User: What surface of the target does this binder cover? The target is the IDEAL domain-containing protein from Bacillales, and the binder is a minibinder of 94 residues.
Target sequence: MPSHSIAFYEEQFKVYIMENMLGEKTETLKDFLLQLIDDHQNDYKEINYAYLKVKKELLGTKDNIENGKL
Starting binder: SAPEELIELLENIDVNEIDKDDLKEIVDKFAEVVEEFQKNKKSKEEIKKLFDKFAKIPAKMAEENEDGDNEPVGILIMIIGFLILFLDFKLLKQ

Computed backbone of the complex, before any changes:
């Protein structure tokens, strides 16, 4: 059974991405990624799905702003 | 430099033998790359060059992972995905 929901990981990804892309705190991103490595045995599917969902939302926003392709 | 060191590490990694210690080393290198970009302003051309190099790695790793369910490889691809998103947003902010 997973320890955390997909929605929990979605929020964590959004918070840490914004803090590191708009802010100056690399320690928070490092700690977050190290925690994901430790959590992955129980929550791998939830983590991966949340990541893909946040990535898709972020890339969709970029396409609308820059009209670019990756 | 830290970005080039991370690229070399990722390009030489054996996706079939990667473990948690390898993942933690990659996170440490990733943090160094992010810190370098926070401290040193990189040109748009430098960031795009690095973005293009990093963007090719996840697809290559997925091809080399024969069964596609190796848990450490999936986490690695996700970590590289965050670095790619970081570089992408750096390009937008310039």
């Amino acid at each position: 059974m997973p320890s955390h929901s997909i929605a929990f990981y979605e929020e964590q990804f959004k918070v840490y991405i914004m803090e590191n892309m708009l802010g100056e705190k690399t320690e928070t991103l490092k700690d977050f990624l190290l925690q994901l490595i430790d959590d992955h045995q129980n929550d791998y599917k939830e983590i991966n799905y949340a990541y893909l969902k946040v990535k898709k939302e972020l890339l969709g926003t970029k396409d609308n702003i820059e009209n670019g392709k990756l | 430099s830290a970005p080039e060191e991370l690229i070399e590490l990722l390009e030489n990694i054996d996706v079939n033998e990667i473990d948690k210690d390898d993942l933690k080393e990659i996170v440490d290198k990733f943090a160094e790359v992010v810190e370098e970009f926070q401290k040193n302003k990189k040109s748009k051309e430098e960031i795009k060059k690095l973005f293009d190099k990093f963007a090719k790695i996840p697809a290559k790793m997925a091809e080399e992972n024969e069964d596609g369910d190796n848990e450490p490889v999936g986490i690695l691809i996700m970590i590289i995905g965050f670095l790619i998103l970081f570089l992408d947003f750096k390009l937008l902010k310039q």

Advisor: Mostly a greasy one, built from the target's helices. F13, I17, M21, L22, L29, L33, I37, L58 and L59 supply nonpolar surface, while K30, H40, Q41, Y51 and K55 add charge or hydrogen-bonding groups. A short loop contributes G23, E24 and T26. Nothing here was tested at the bench: the structures and every effect on binding are a model's predictions. The model finds no docking it trusts for the starting design, so that design has no contacts worth reading. It is the first baseline.

User: The first trial makes two mutations in the binder's helix 4: F to E at position 89 and K to Y at position 93. What happens?

Advisor: The pair scores below the baseline, which stays. Neither version has a trusted docking, so no contact at 89 or 93 can be compared. One plausible reason is that E89 brings a negative charge to a spot whose likely target neighbours, M21, L22 and L58, are nonpolar. The trial can't separate that from the effect of Y93.

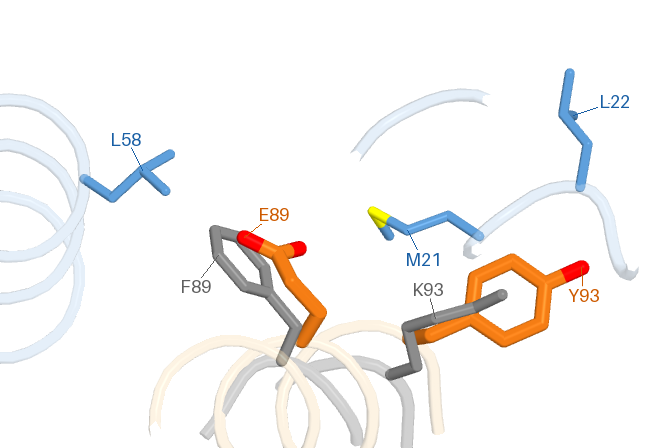
F to E at position 89 and K to Y at position 93, with old side chains gray, new ones orange and the target's M21, L22 and L58 blue. In every panel, a dashed line is a polar contact in that particular model; only those that persist from model to model count as bonds in the text.

User: Next, K to R at position 24 in helix 2, together with I to M at position 75 in helix 4?

Advisor: In silico the double mutant neither outperforms nor underperforms the baseline, so it isn't carried forward. Its modelled contacts look sensible: R24 lies against the target's L34 and forms a salt bridge with D38, while M75 touches L36, I37 and H40. The baseline offers no reliable contacts for comparison. Both swaps are mild, since R keeps K's positive charge and M is nonpolar like I, which may be why so little changes.

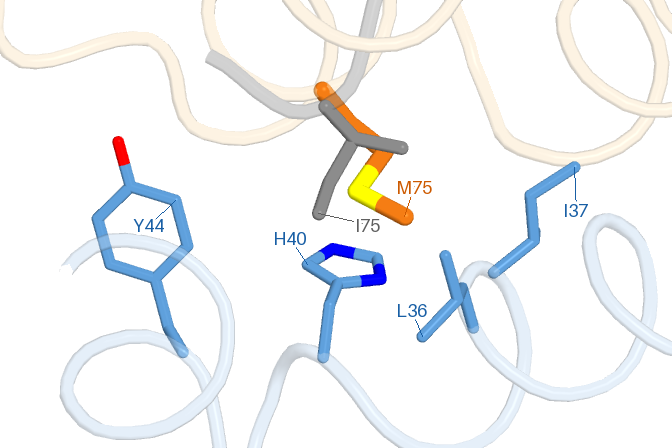
I to M at position 75, shown with the target's L36, I37, H40 and Y44.

User: What does V to L at position 27, in helix 2, do?

Advisor: It underperforms in silico, and the baseline is kept. No dependable contact is available before or after. L is nonpolar like V but larger, so the extra bulk may be hard to fit near the target's K30, L33, L34 and I37. That is an inference from size alone.

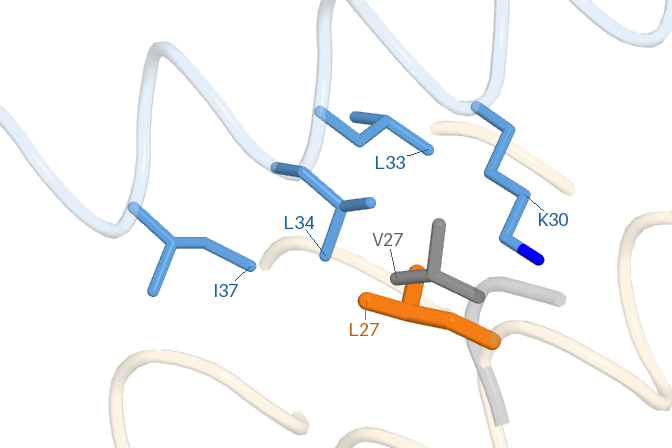
V to L at position 27, shown with the target's K30, L33, L34 and I37.

User: And L to R at position 92, near the end of helix 4?

Advisor: This one scores level with the baseline, which remains in place. L92 has no trustworthy contact to lose, and R92 finds no lasting one on the target. The prediction suggests that little depends on this side chain, at least in this version of the binder.

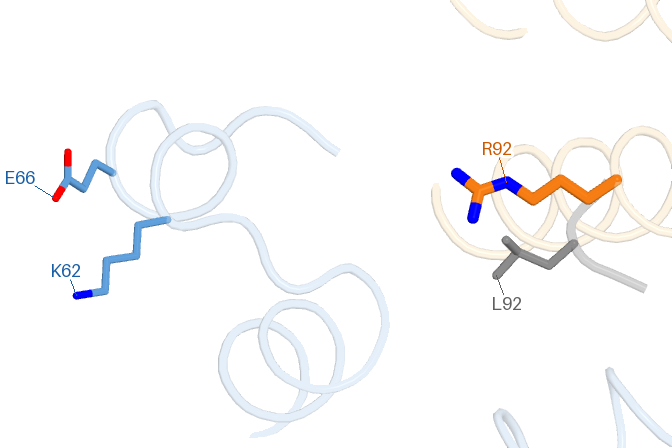
L to R at position 92, shown with the target's K62 and E66.

User: The following trial changes two neighbours in helix 4: D to A at position 88 and F to N at position 89.

Advisor: Together they score below the baseline, so neither is kept. The model trusts no docking on either side of the comparison. N89 is polar, and the target residues likely to be nearby include M21, L58 and L59, so a poor match in polarity is possible. A88 also removes a negative charge, and the trial doesn't show which mutation matters.

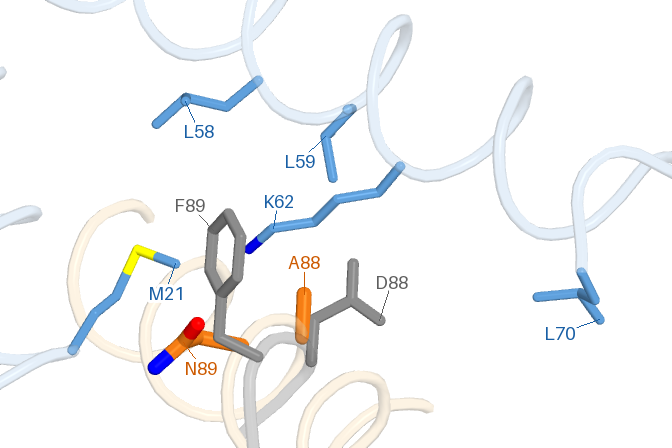
D to A at position 88 and F to N at position 89, shown with the target's M21, L58, L59, K62 and L70.

User: What about F to L at position 89, on its own?

Advisor: There is no real change in the prediction, and the baseline stands. Contacts can't be read for F89 or L89. L gives up the aromatic ring but stays nonpolar, so the ring itself may not be essential here. This fits the weaker results with E and N at 89, although each of those came with a second mutation.

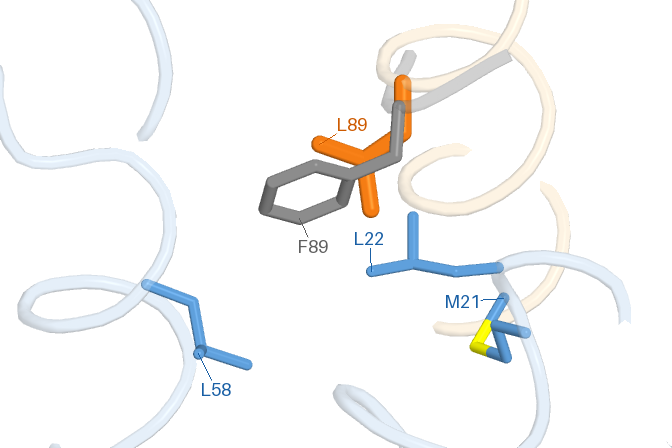
F to L at position 89, shown with the target's M21, L22 and L58.

User: Position 75 comes up again, this time as I to K alone.

Advisor: K75 underperforms the baseline in silico and is dropped. No reliable contact exists for either residue. When M stood at 75, though, it was modelled against L36, I37 and H40. A positive charge probably suits that largely nonpolar neighbourhood less well than I does.

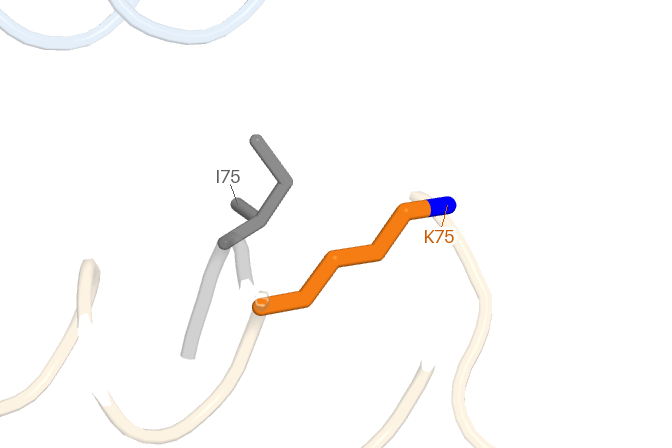
I to K at position 75, with the old binder laid onto the new pose and no target residue close enough to be drawn.

User: Then Q to I at position 38, at the end of helix 2?

Advisor: It scores below the baseline, which is unchanged. The model gives no trusted contact for Q38 or I38. What is certain is the chemistry: Q can form hydrogen bonds through its side chain, and I can't. Near a polar stretch of the target that includes N20, E24 and T26, that loss may count.

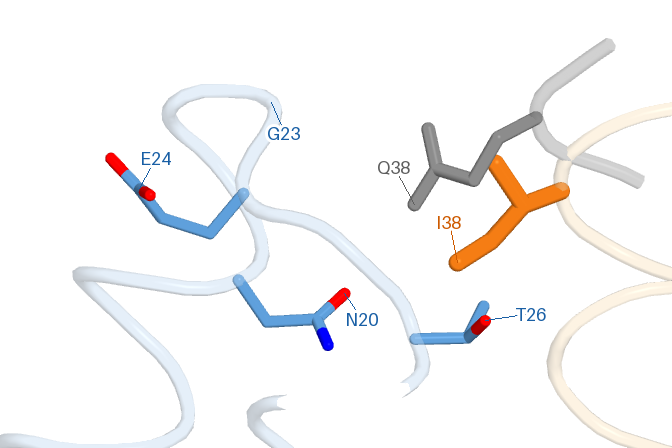
Q to I at position 38, shown with the target's N20, G23, E24 and T26.

User: How does V to Q at position 27 fare?

Advisor: Worse than the baseline, so V27 stays. Again there are no firm contacts to compare. Q is both longer and more polar than V. Since L at this position also scored lower, size is a possible common thread, with polarity perhaps adding to it.

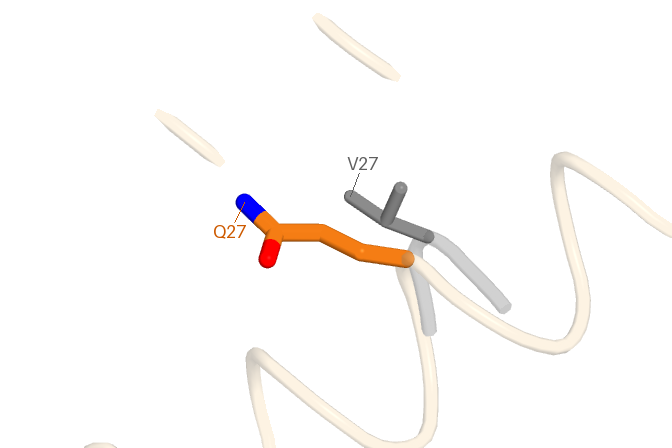
V to Q at position 27, with the old binder laid onto the new pose and no target residue close enough to be drawn.

User: K to Q at position 20, at the start of helix 2, removes a positive charge. Does that matter?

Advisor: Not noticeably: the mutant scores about level with the baseline and isn't adopted. Neither K20 nor Q20 has a contact the model can vouch for. The target's D38 may be nearby, but the prediction gives no sign that a positive charge at 20 is needed.

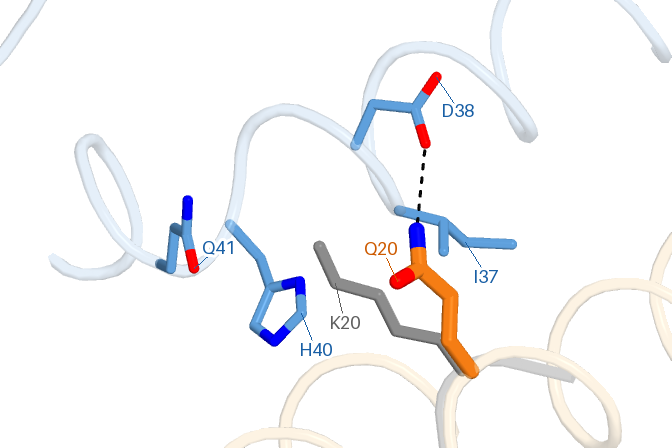
K to Q at position 20, shown with the target's I37, D38, H40 and Q41.

User: And E to H at position 35 in helix 2?

Advisor: H35 scores below E35, and the baseline holds. No contact is reliable in either version. Losing E's negative charge could weaken an attraction to the target's K25, but no such contact is confirmed, so the cause stays open.

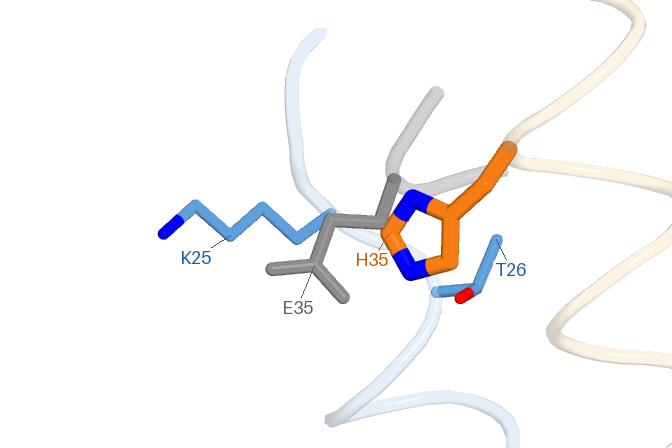
E to H at position 35, shown with the target's K25 and T26.

User: Now G to N at position 81, in helix 4.

Advisor: This mutation outperforms the baseline in silico and becomes the new baseline. G81 has no side chain to offer and no trusted contact. N81 is modelled with a hydrogen bond to the target's Y51. A polar side chain that can reach Y51 is a reasonable explanation for the gain.

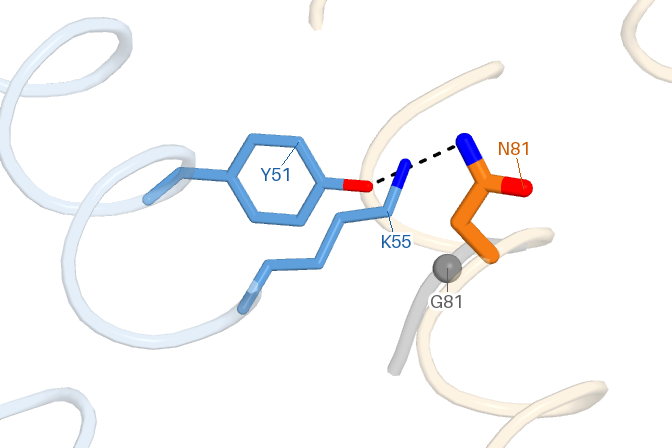
G to N at position 81, shown with the target's Y51 and K55.

User: With N81 in place, the next trial pairs V to A at position 73 with M to S at position 78, both in helix 4.

Advisor: The pair underperforms, and the N81 design remains the baseline. There, V73 has no lasting contact, while M78 lies against the target's I47, N48 and Y51. With both mutations, the model no longer gives a docking it trusts. S is small and polar, so it probably can't replace the nonpolar surface of M, but the share due to A73 isn't isolated.

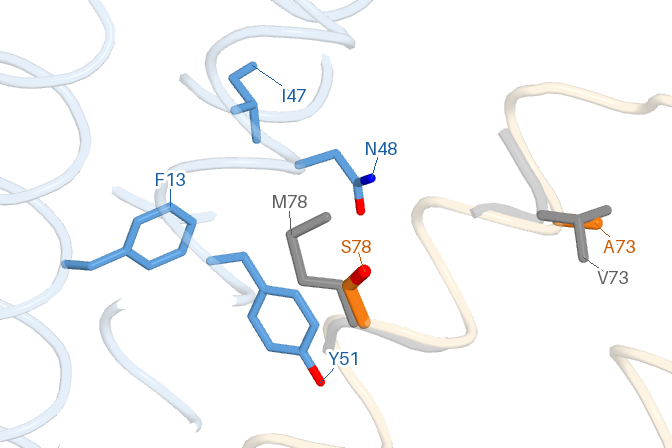
V to A at position 73 and M to S at position 78, laid onto the earlier design's pose, with the target's F13, I47, N48 and Y51.

User: Positions 89 and 93 return together, as F to V and K to M.

Advisor: The double mutant scores far above the baseline and replaces it. Before, F89 touches the target's L22 and K62, and K93 has no stable partner. Afterwards V89 rests on I17 and L58, and M93 reaches M18 and L22. The whole pose shifts too. E71's side chain gains a hydrogen bond to the backbone of Q41, and I75 meets I37, while V27 loses its contact with I37 and K24 its contact with L34. Two nonpolar side chains on nonpolar surface make a likely reason, but the gain belongs to the pair.

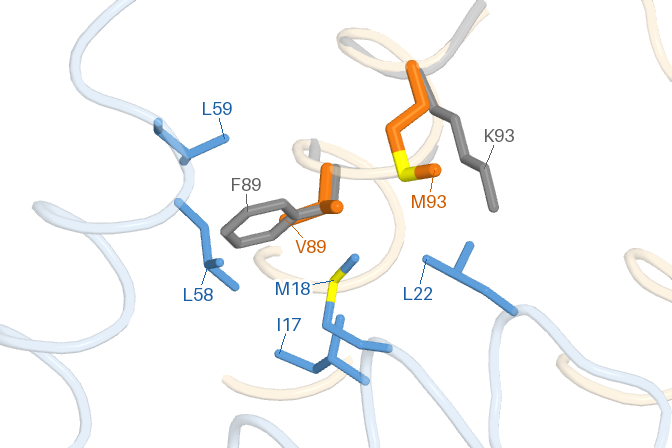
F to V at position 89 and K to M at position 93, with the old binder laid onto the new pose and the target's I17, M18, L22, L58 and L59.

User: From that design, G to N at position 74 in helix 4?

Advisor: It outperforms the baseline in silico and is carried forward. The contacts explain little: G74 only grazes the target's H40, and N74 does the same. The one listed gain is nearby, where the binder's E71 now also lies against H40. Whether that accounts for the better prediction is unclear.

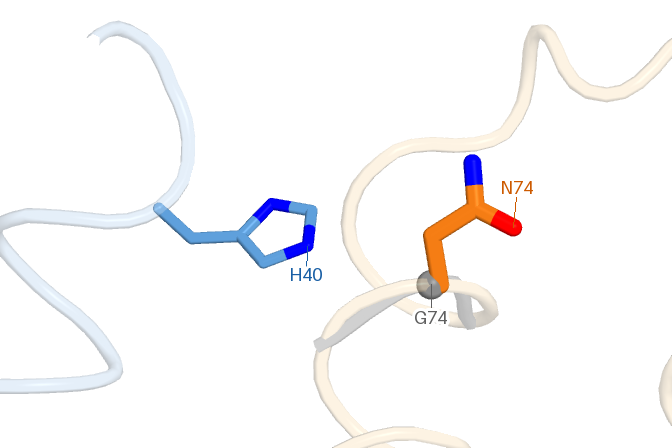
G to N at position 74, shown with the target's H40.

User: Helix 2 is next, with L to K at position 23 and F to T at position 30.

Advisor: That combination scores below the baseline, so L23 and F30 stay. K23 still touches the target's I37, as L23 does. F30 covers M21, L29 and L33, whereas T30 keeps only L33. Q38 also loses its side-chain hydrogen bonds to the backbone of M21 and G23, though it gains a contact with N20. T's smaller, more polar side chain may leave nonpolar surface uncovered, but K23 could contribute as well.

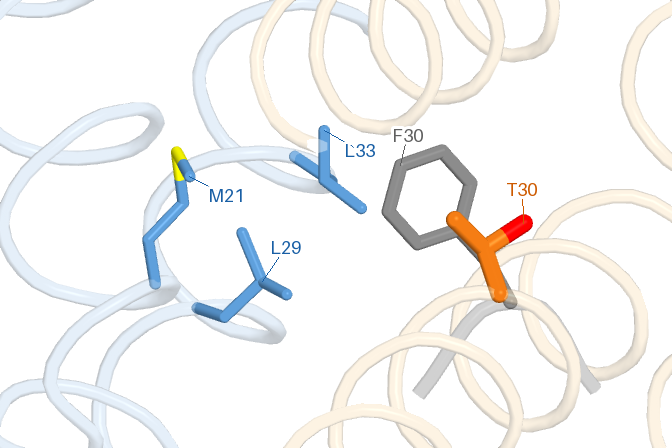
F to T at position 30, shown with the target's M21, L29 and L33.

User: And I to Y at position 75 with N to I at position 81, both in helix 4?

Advisor: The pair scores far below the baseline, which is kept. In the baseline, I75 sits against the target's I37 and H40, while N81 touches Y51 and hydrogen-bonds to it through its own backbone. With Y75 and I81 the model trusts no docking at all. Y is much bulkier than I, and I81 lacks N's polar side chain. Either change could be to blame.

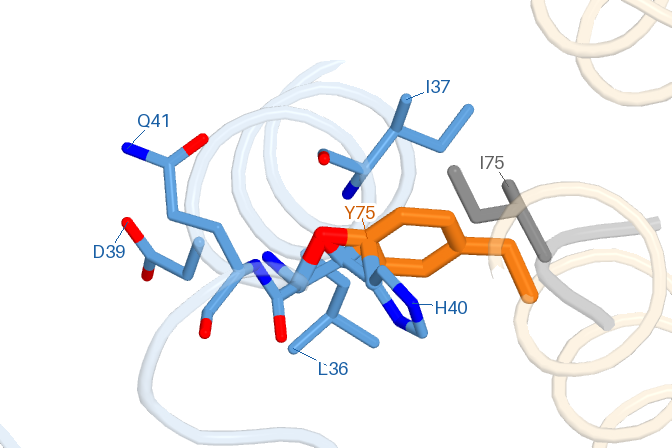
I to Y at position 75, shown with the target's L36, I37, D39, H40 and Q41.

User: Which design is the best overall, then?

Advisor: The one carrying N74, N81, V89 and M93. It scores far above the starting design, and its docking is now predicted with confidence.
Final binder: SAPEELIELLENIDVNEIDKDDLKEIVDKFAEVVEEFQKNKKSKEEIKKLFDKFAKIPAKMAEENEDGDNEPVNILIMIINFLILFLDVKLLMQ

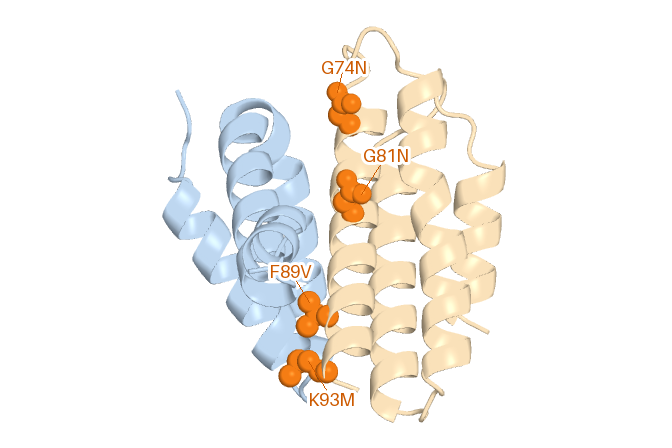
The whole final complex, with the target pale blue, the binder pale orange and the side chains that differ from the start as orange spheres.

User: So what does this target want from a binder?

Advisor: The predictions favor two helices that cover the greasy face and place a few polar groups precisely. In helix 4, I75, M78, I79, F82, L85, F86, V89 and M93 carry most of the nonpolar contact. F82 alone meets F13, I17, M21, F32 and L33 of the target. In helix 2, V27, F30 and V34 do similar work around L29 and L33.

Polar side chains pay off where they have a partner. Q38 hydrogen-bonds to the backbone of the target's N20, M21 and G23, E71 bonds with H40 and the backbone of Q41, and D28 forms a salt bridge with K30. N81 is favored over G beside Y51.

As for what to avoid, K at 75, I at 38, H at 35, and either L or Q at 27 each score lower on their own. Position 89 seems to want a nonpolar residue: L matches F, and V does well alongside M93, while E and N appear only in weaker pairs. S at 78, T at 30 and Y at 75 are also doubtful, each seen in a losing pair. Positions 20 and 92 look more forgiving, though they were tried only on the starting design, where the docking was uncertain.